Substitutions in an antibody Fv modelled against Dictyostelium Ubc12

The target is the UBC core domain of the NEDD8-conjugating enzyme Ubc12 from Dictyostelium discoideum: PAELRAQKDIDEMEVPTGCAVSFKDTNDILNFNLSITPTDGLYQSATFQFTINIPSTYPYDPPKVHCDTLVYHPNIDLEGHVCLNILRQDWMPVLNIGTVIFGLMTLFLEPNPDDPLNKDAAQLMIDNKKTFEANVRQSLRGGYI

The starting Fv is: VH: QVQLQESGPGLVKPSETLSLTCTVSGFTETPDYIHWVRQAPGKGLEWLGVINTLGNKFYNTPFTSRLTISVDTSKNQFSLKLSSVTAADTAVYYCARLEDHAFAHWGQGTLVTVSS VL: EIVLTQSPDFQSVTPKEKVTITCRASQSIDNDLHWYQQKPDQSPKLLIKHASTLESGIPSRFSGSGSGTDFTLTINSLEAEDAATYYCQQSYSSRLTFGQGTKLEIK

This is the structural model for those sequences.
């Protein structure tokens, strides 16, 4: 019943401003793309592309999320893996696709230095926030790290 | 399953631009992320940068003024250009992919010699 | 920049003996340290991930240990085909770096 629950979630969700969902195959709602353009914060006005795969065990297992855009961010690594607690230990079947999208937007609004994937970036965010912010801006403008 | 193949000229004159390609096949991830690593003769490994199939890229800081990495997705080819080369740029150049934060996949490498 | 310093630079070893190679990081890097083997005219080959996790297909005589700043690669009973140069690499930073290498030769 993953398709039935995913369809219900998609029909009922409100997509946050700055987010857009698109389907390559309208007959396959379990696999879709998400673009996020944060409206505020360090990552404001940049657009980040995600691939979302809903497992056949949904909603008992969370969506699989990949960040297709290469980004300098404490919670996203060089392979596009995303660390977000609701995609792992905090997932509950009562959560839905809309919650995941909101969580991903929130990650750009408030990067989380706890349990990071880019540990050096997270440590820098704690130790020298001004330098962390400069590195984010530099990475968005030219990819320098 | 994943295969990486570097190609390019073996000899480049000083002050000119070194130009290489990496052809990638047999991958399952979208987008693909290709790293460039070089190794001067008898020396260690040096990370140069990474690019994905969307054209997003990161450069290692010492190379930012001379290094350009690009992608042509229609040909599954990734390119590296290094300008204003000297003898210090003589190296074997590898393209490689990470798997779980480690380089599990490497091309065979291509030697580039910078010499008059 | 995170500097990785390997020891020794070179070691001549007898088959069937235990070999230990060290890698020291200029700052704490948790367990984000990986080991590679490179034979002459070949690409590096991944041996160990995350300090101690043996890569699939790598013989069990290879093992890794350590965390923080001090890491060790061990070959418990050296075989002739283990003659190679060994490198450590950190992934704690997005700016990836390698150790300078340790060359092992067979006596």
């Amino acid at each position: 019943p993953a398709e039935l629950r995913a369809q219900k979630d998609i029909d009922e969700m409100e997509v946050p401003t700055g987010c857009a969902v698109s389907f390559k195959d309208t007959n396959d709602i379990l696999n879709f793309n998400l673009s996020i353009t944060p409206t505020d914060g360090l990552y404001q006005s940049a657009t980040f592309q995600f691939t979302i795969n809903i497992p056949s065990t949904y909603p008992y297992d969370p969506p699989k999320v990949h960040c297709d855009t290469l980004v300098y961010h404490p919670n996203i690594d060089l392979e596009g893996h995303v660390c977000l607690n609701i995609l792992r230990q905090d997932w509950m079947p009562v959560l839905n696709i809309g919650t995941v999208i909101f969580g991903l937007m929130t990650l750009f609004l408030e990067p989380n230095p706890d349990d990071p994937l880019n540990k050096d970036a997270a440590q820098l965010m704690i130790d020298n926030k001004k330098t962390f912010e400069a590195n984010v801006r530099q990475s968005l403008r030219g990819g320098y790290i | 399953q994943v295969q990486l193949q570097e190609s390019g000229p073996g000899l480049v004159k000083p002050s000119e631009t070194l130009s290489l390609t990496c052809t990638v096949s047999g991958f399952t991830e979208t987008p693909d992320y290709i790293h460039w690593v070089r190794q001067a003769p008898g020396k260690g490994l040096e990370w140069l940068g990474v690019i994905n199939t969307l054209g997003n890229k990161f450069y290692n800081t010492p190379f930012t003024s001379r290094l350009t990495i690009s992608v042509d997705t229609s040909k599954n080819q990734f390119s590296l250009k290094l300008s204003s080369v000297t003898a210090a740029d003589t190296a074997v150049y590898y393209c490689a992919r990470l798997e779980d934060h480690a380089f599990a996949h490497w091309g065979q490498g291509t030697l580039v010699t910078v010499s008059s | 920049e995170i500097v990785l310093t390997q020891s020794p630079d070179f070691q001549s070893v007898t088959p069937k003996e235990k070999v230990t190679i060290t890698c020291r990081a200029s700052q704490s890097i948790d367990n984000d340290l990986h080991w590679y083997q490179q034979k002459p005219d070949q690409s590096p080959k991944l041996l160990i991930k995350h300090a101690s996790t043996l890569e699939s297909g790598i013989p069990s005589r290879f093992s890794g240990s350590g965390s923080g700043t001090d890491f060790t690669l061990t070959i418990n009973s050296l075989e002739a085909e283990d003659a190679a140069t060994y490198y450590c690499q950190q992934s704690y930073s997005s700016r990836l770096t390698f150790g300078q290498g340790t060359k092992l030769e067979i006596k």

The site centres on target residues H66 to Y72 and the loop from D77 to H81, flanked by N118 to D120 and by Q138 to I145. It mixes hydrophobic side chains (L70, L78, I145) with charged ones (D68, E79, K119, D120). VH covers most of this surface, while VL meets L78 and the K119 region. Numbering is sequential along each chain, following no antibody scheme. Binder residues carry the prefix VH or VL, and all others belong to the target. Every structure and binding outcome here is computed, not measured.

In round 1, VH T30V with VH D100G confers diminished predicted binding relative to the starting design. The valine settles against T51 and H66, which the threonine only grazes, and the glycine keeps the backbone hydrogen bond to E79. Elsewhere, VH Y33 loses its bond to the D68 backbone, and I145 exchanges VH W47 and VH F58 for VH T61. These losses may outweigh the new packing.

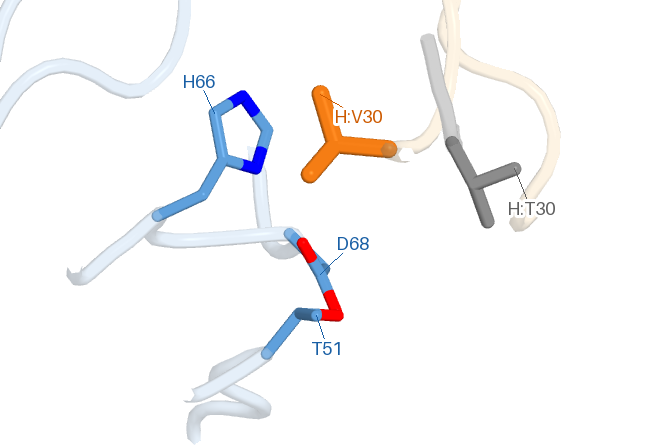
VH T30V is shown with the old side chain in gray, the new one in orange and target T51, H66 and D68 in blue. The close-ups each come from a single predicted structure, whose polar contacts are dashed; the text counts only contacts that most of the models share.

In round 2, VH Y33Q with VH F58R is predicted to be neither a gain nor a loss, so the start remains the running best. The glutamine gives up the tyrosine's broad contact with H66, L70, L78 and E79. The arginine trades much of the phenylalanine's packing for hydrogen bonds to S139 and the L70 backbone, plus contact with G142 and Y144. Gains at one position may offset losses at the other.

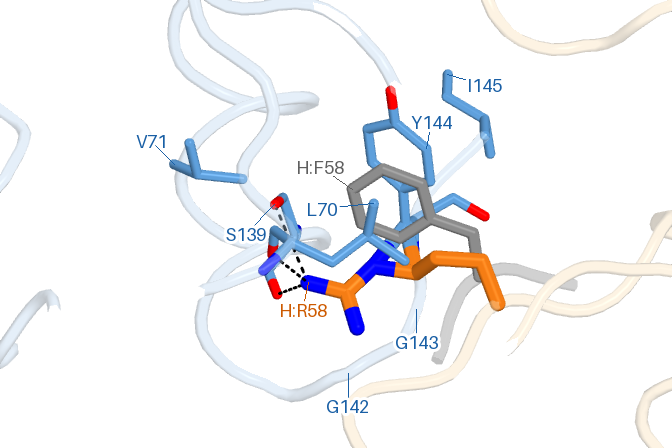
VH F58R is shown among target L70, V71, S139 and G142 to I145.

In round 3, VH P31Q with VH L98D yields a far looser binder in the prediction. Originally the proline rests on D68 and the leucine on L78 and E79. The variant cannot be placed reliably, so its contacts are unknown, although an aspartate facing E79 would plausibly be repelled.

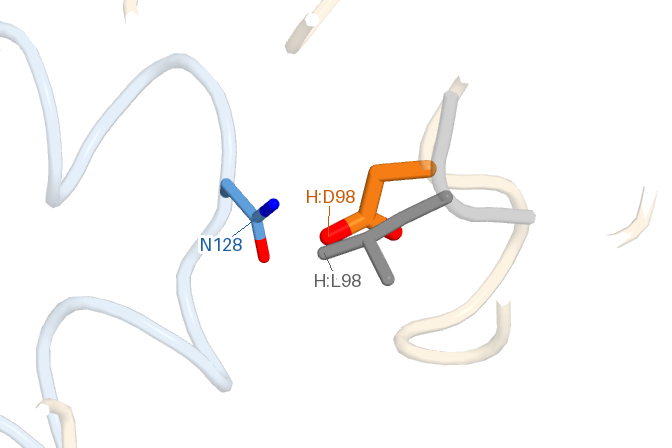
VH L98D is shown with target N128, the old binder laid onto the new pose.

In round 4, modelling suggests that with VH F58Y and VH L98G the binder loses much of its affinity. No dependable pose emerges. Glycine removes the side chain that covers L78 and E79, while tyrosine adds a hydroxyl to a ring lodged among L70, V71, Y72 and I145. Either change could be responsible.

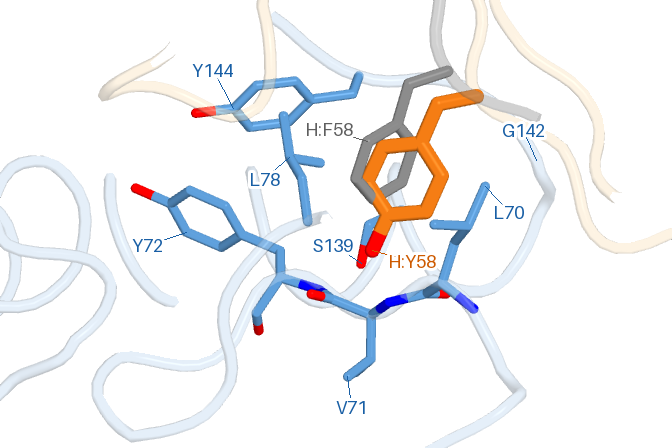
VH F58Y is shown with target L70, V71, Y72, L78 and S139.

In round 5, the modelled interaction of the variant with VH N56Q and VL Y92F loses considerable strength against the running best. The original asparagine lies on T69 and L70 and bonds to the L70 backbone, while the tyrosine lies against K119 and D120. The new binding geometry is uncertain, so a poor fit of the longer amide is only a conjecture.

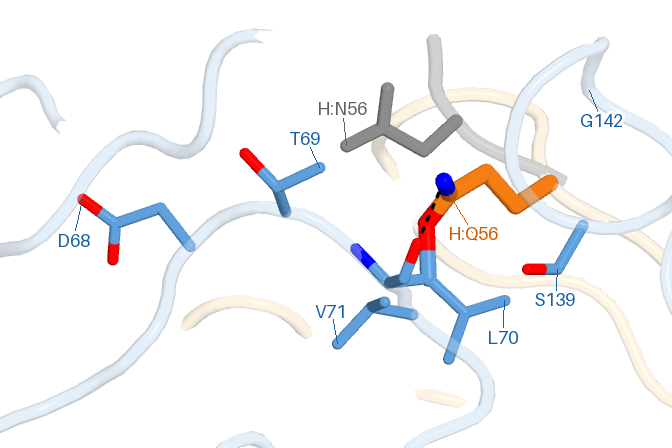
VH N56Q is shown near target D68, T69, L70 and V71.

In round 6, carrying VH N56Q and VH F58R, the computed complex appears far less stable than the running best. Both substitutions replace CDR-H2 residues that touch L70, and the Fv finds no convincing placement. The arginine is tolerated in round 2, so suspicion falls on the glutamine, though it is not tested alone.

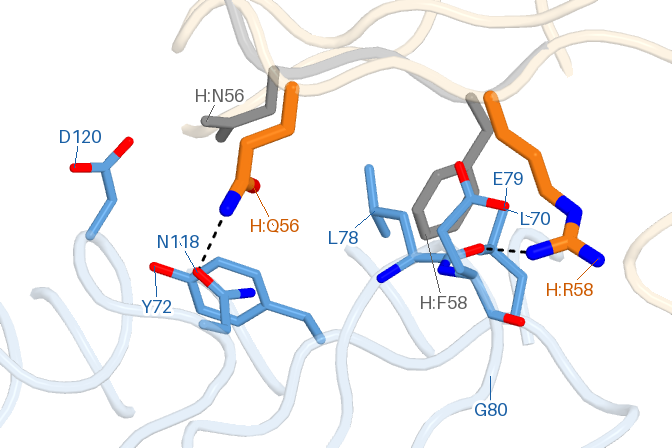
VH F58R and VH N56Q are shown with target L70, Y72, L78 and E79, the old binder laid onto the new pose.

In round 7, the combination of VH Y33M, VH N56F and VL Y92E probably confers diminished predicted binding. Methionine keeps contact with L70 and E79 but lacks the hydrogen bonds to the C67 and D68 backbone. Phenylalanine spreads over D68 to L70 without bonding to the L70 backbone. Glutamate forms a salt bridge with K119 but lets go of D120. The new ion pair may not repay the lost hydrogen bonds, particularly as VH D100 now sits near the like charge of E79.

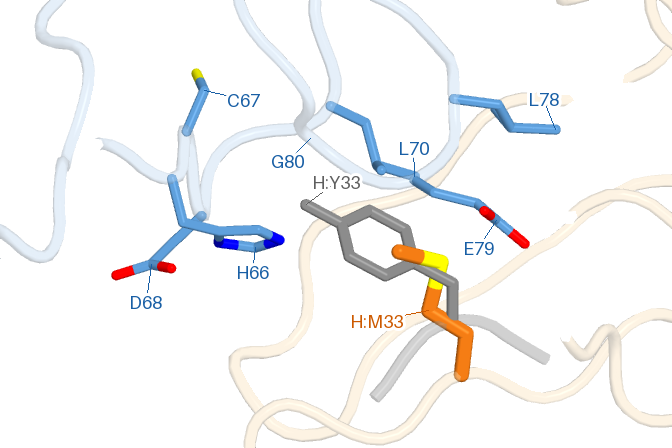
VH Y33M is shown with target H66 to D68, L70, L78 and E79.

In round 8, the set of VH N56S, VH L98S and VH H101G is a predicted improvement and becomes the running best. VH S56 preserves the asparagine's contacts with a smaller side chain. In CDR-H3, VH S98 replaces hydrophobic packing with a hydrogen bond to E79, and VH G101 gives up D77 but keeps its backbone bond to E79. VH Y33 also shifts its backbone partners from C67 and D68 to E79. A hydroxyl plausibly suits this acidic loop better than a leucine, but the three contributions cannot be separated.

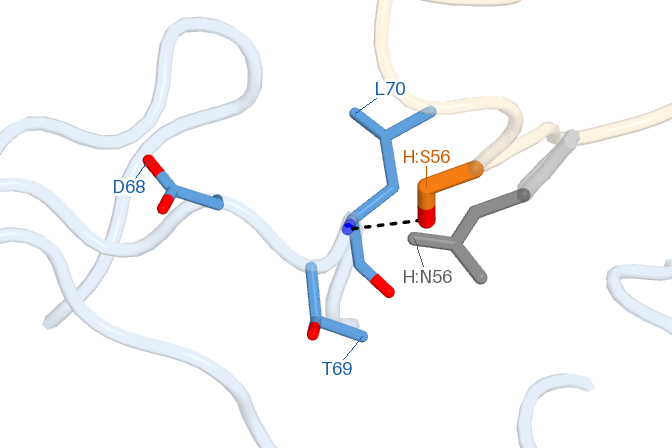
VH N56S is shown beside target D68, T69 and L70.

In round 9, VH Y33R with VH D100G, applied to this new binder, is expected to yield looser binding. Arginine bonds to the backbone of L78 and E79 but abandons H66 and L70. Glycine removes a negative charge near E79 while keeping the backbone bond. That apparent relief seems insufficient, perhaps because VH Y59 also loses Y144 and VH T61 loses bonds to Q138 and I145.

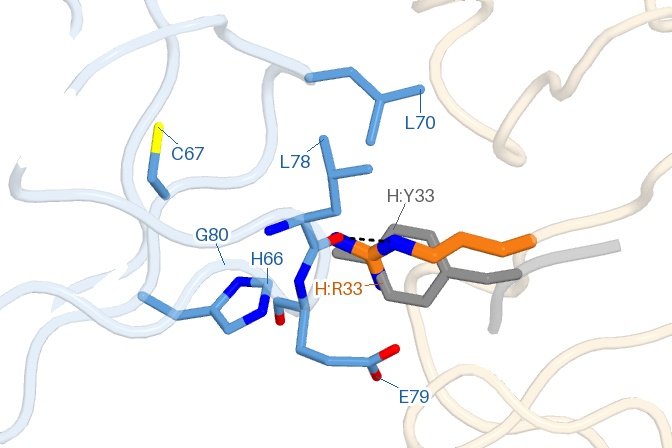
VH Y33R is shown with target H66, L70, L78 and E79.

In round 10, modelling suggests a large loss of affinity upon VH L54V and VH S56M. In the running best, the leucine touches D68 and the serine bonds to the L70 backbone. Valine has less reach and methionine lacks the hydroxyl, but with no trustworthy pose these explanations remain tentative.

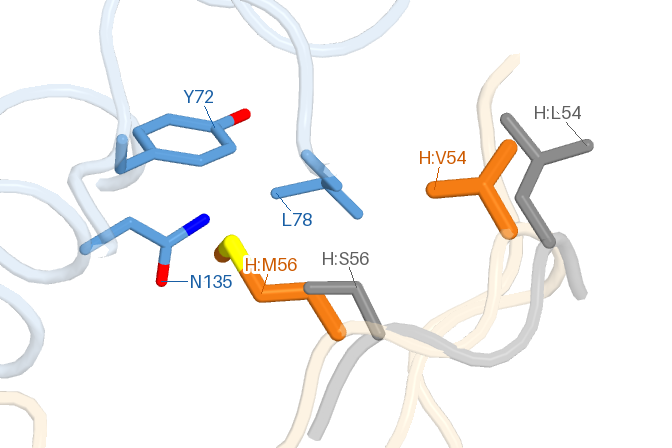
VH S56M and VH L54V are shown with target Y72, L78 and N135, the old binder laid onto the new pose.

In round 11, the predicted interaction of the variant with VH E99D and VH D100W gains strength, and both substitutions are carried forward. Where the glutamate hardly reaches E79, VH D99 bonds to it through its backbone, albeit with like charges close together. VH W100 keeps its own backbone bond to E79 and lays its ring against H81. The added bond and aromatic surface may together explain the gain, since the charge conflict merely moves along the loop.

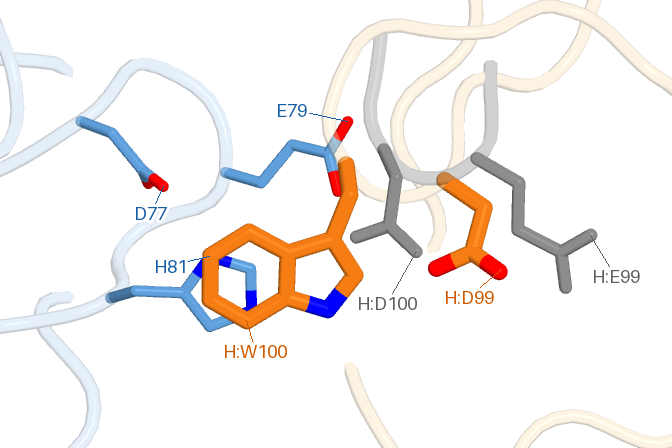
VH D100W and VH E99D are shown with target D77, E79 and H81.

In round 12, carrying VH P31S and VH S56W, the modelled complex appears much less stable than the running best. The substitutions remove a rigid proline that now touches H66 and put a bulky indole where serine fits against T69 and L70. Crowding or a looser CDR-H1 is conceivable, but the pose is too uncertain to show either.

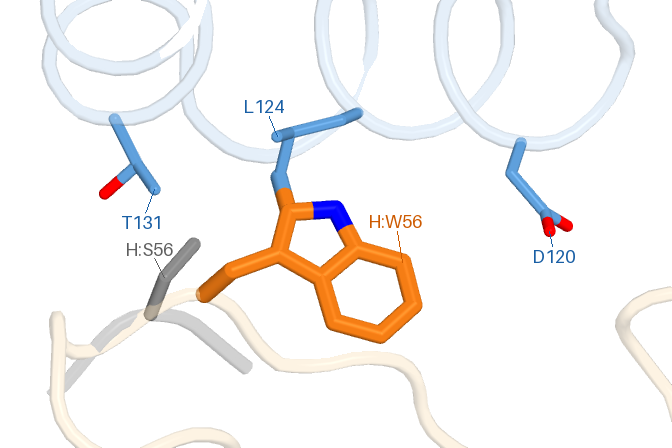
VH S56W is shown with target D120, L124 and T131, the old binder laid onto the new pose.

In round 13, judged against the running best, VH Y33R with VH G101K confers diminished predicted binding. Arginine retains contact with L70, L78 and E79 and bonds to the C67 and L78 backbone, but again loses H66. Lysine lies along D77 and E79 without forming a salt bridge, and VH D99 loses its bond to E79. Simply adding positive charge near this acidic loop does not appear to be enough.

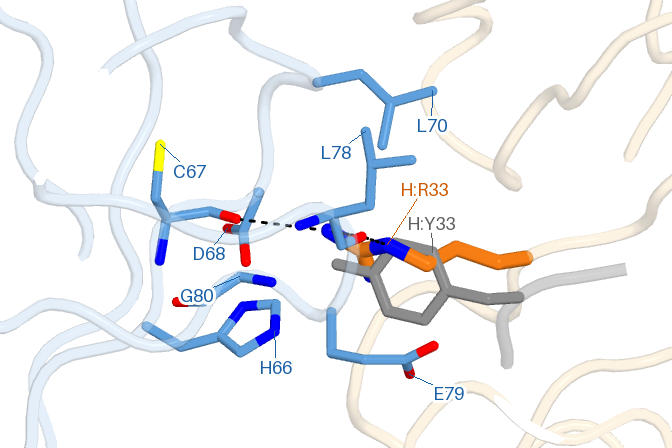
VH Y33R is shown with target H66 to D68, L70 and L78 to G80.

In round 14, VH F58K with VH S98L is a large step backward in predicted binding. Lysine bonds to S139 and still touches L70 and I145, but leaves much of the phenylalanine's site uncovered. The restored leucine touches E79 without the serine's hydrogen bond, and VH Y33 loses its bonds to H66 and E79. The size of the loss may reflect disturbing the hydrophobic patch and the polar network at once.

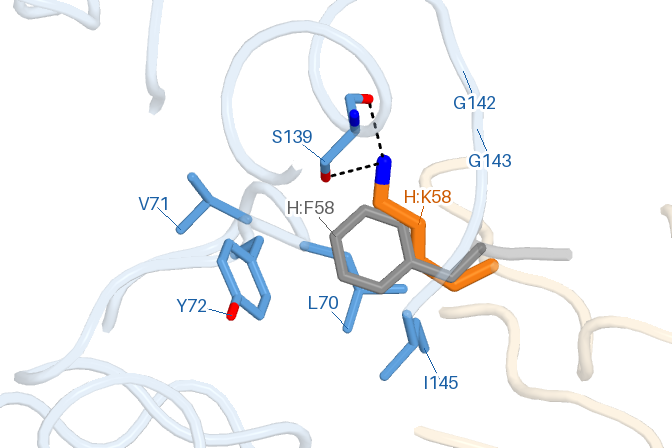
VH F58K is shown with target L70, V71, Y72, S139 and I145.

In round 15, VH T28P with VH L54K yields a tighter predicted binder, and both are kept. Lysine preserves the leucine's packing against D68 and adds a salt bridge to it, while VH F58 slips away from Y72. VH position 28 has no persistent target contact before or after. The salt bridge is the likelier cause, though the proline could act through the shape of CDR-H1.

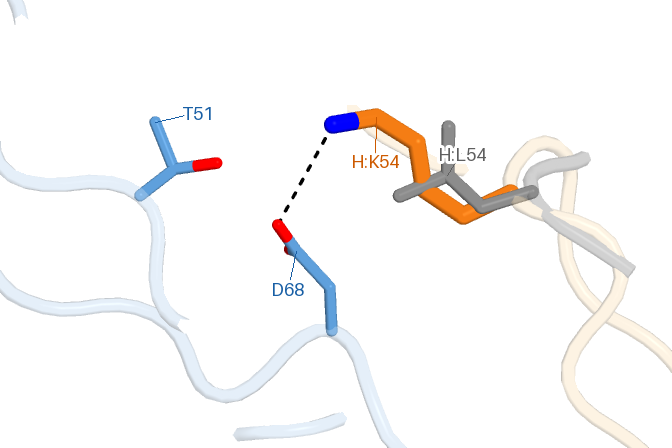
VH L54K is shown with target T51 and D68.

The best design overall carries VH T28P, VH L54K, VH N56S, VH L98S, VH E99D, VH D100W and VH H101G, with VL unchanged. It is predicted to bind far better than the start, through a confidently modelled interface. Its sequence is: VH: QVQLQESGPGLVKPSETLSLTCTVSGFPETPDYIHWVRQAPGKGLEWLGVINTKGSKFYNTPFTSRLTISVDTSKNQFSLKLSSVTAADTAVYYCARSDWGAFAHWGQGTLVTVSS VL: EIVLTQSPDFQSVTPKEKVTITCRASQSIDNDLHWYQQKPDQSPKLLIKHASTLESGIPSRFSGSGSGTDFTLTINSLEAEDAATYYCQQSYSSRLTFGQGTKLEIK

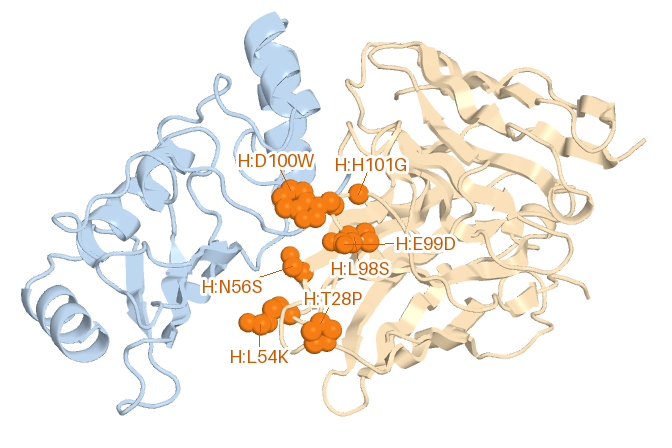
The final complex is shown with the target in pale blue, the binder in pale orange and side chains that differ from the start as orange spheres.

Taken together, the predictions favor aromatic residues over the central L70 and L78 surface, with VH Y33 also reaching H66 and E79, and VH F58 reaching V71 and I145. In CDR-H2 they favor a small hydrogen-bonding residue at VH 56, against the L70 backbone, and a lysine at VH 54 to pair with D68. E79 is best met by a serine at VH 98 and the backbone of VH 99 to 101, with a tryptophan at VH 100 covering H81. At the edges, the best design retains backbone pairing of VH Y59 with G143 and I145, and salt bridges from VL D30 and VL D32 to K119.

The predictions disfavor side chains larger than asparagine at VH 56, arginine at VH 33, aspartate or glycine at VH 98, and glycine at VH 100. Variants that replace VH F58 at best break even. Because every substitution is made alongside others, these preferences are inferences from combinations.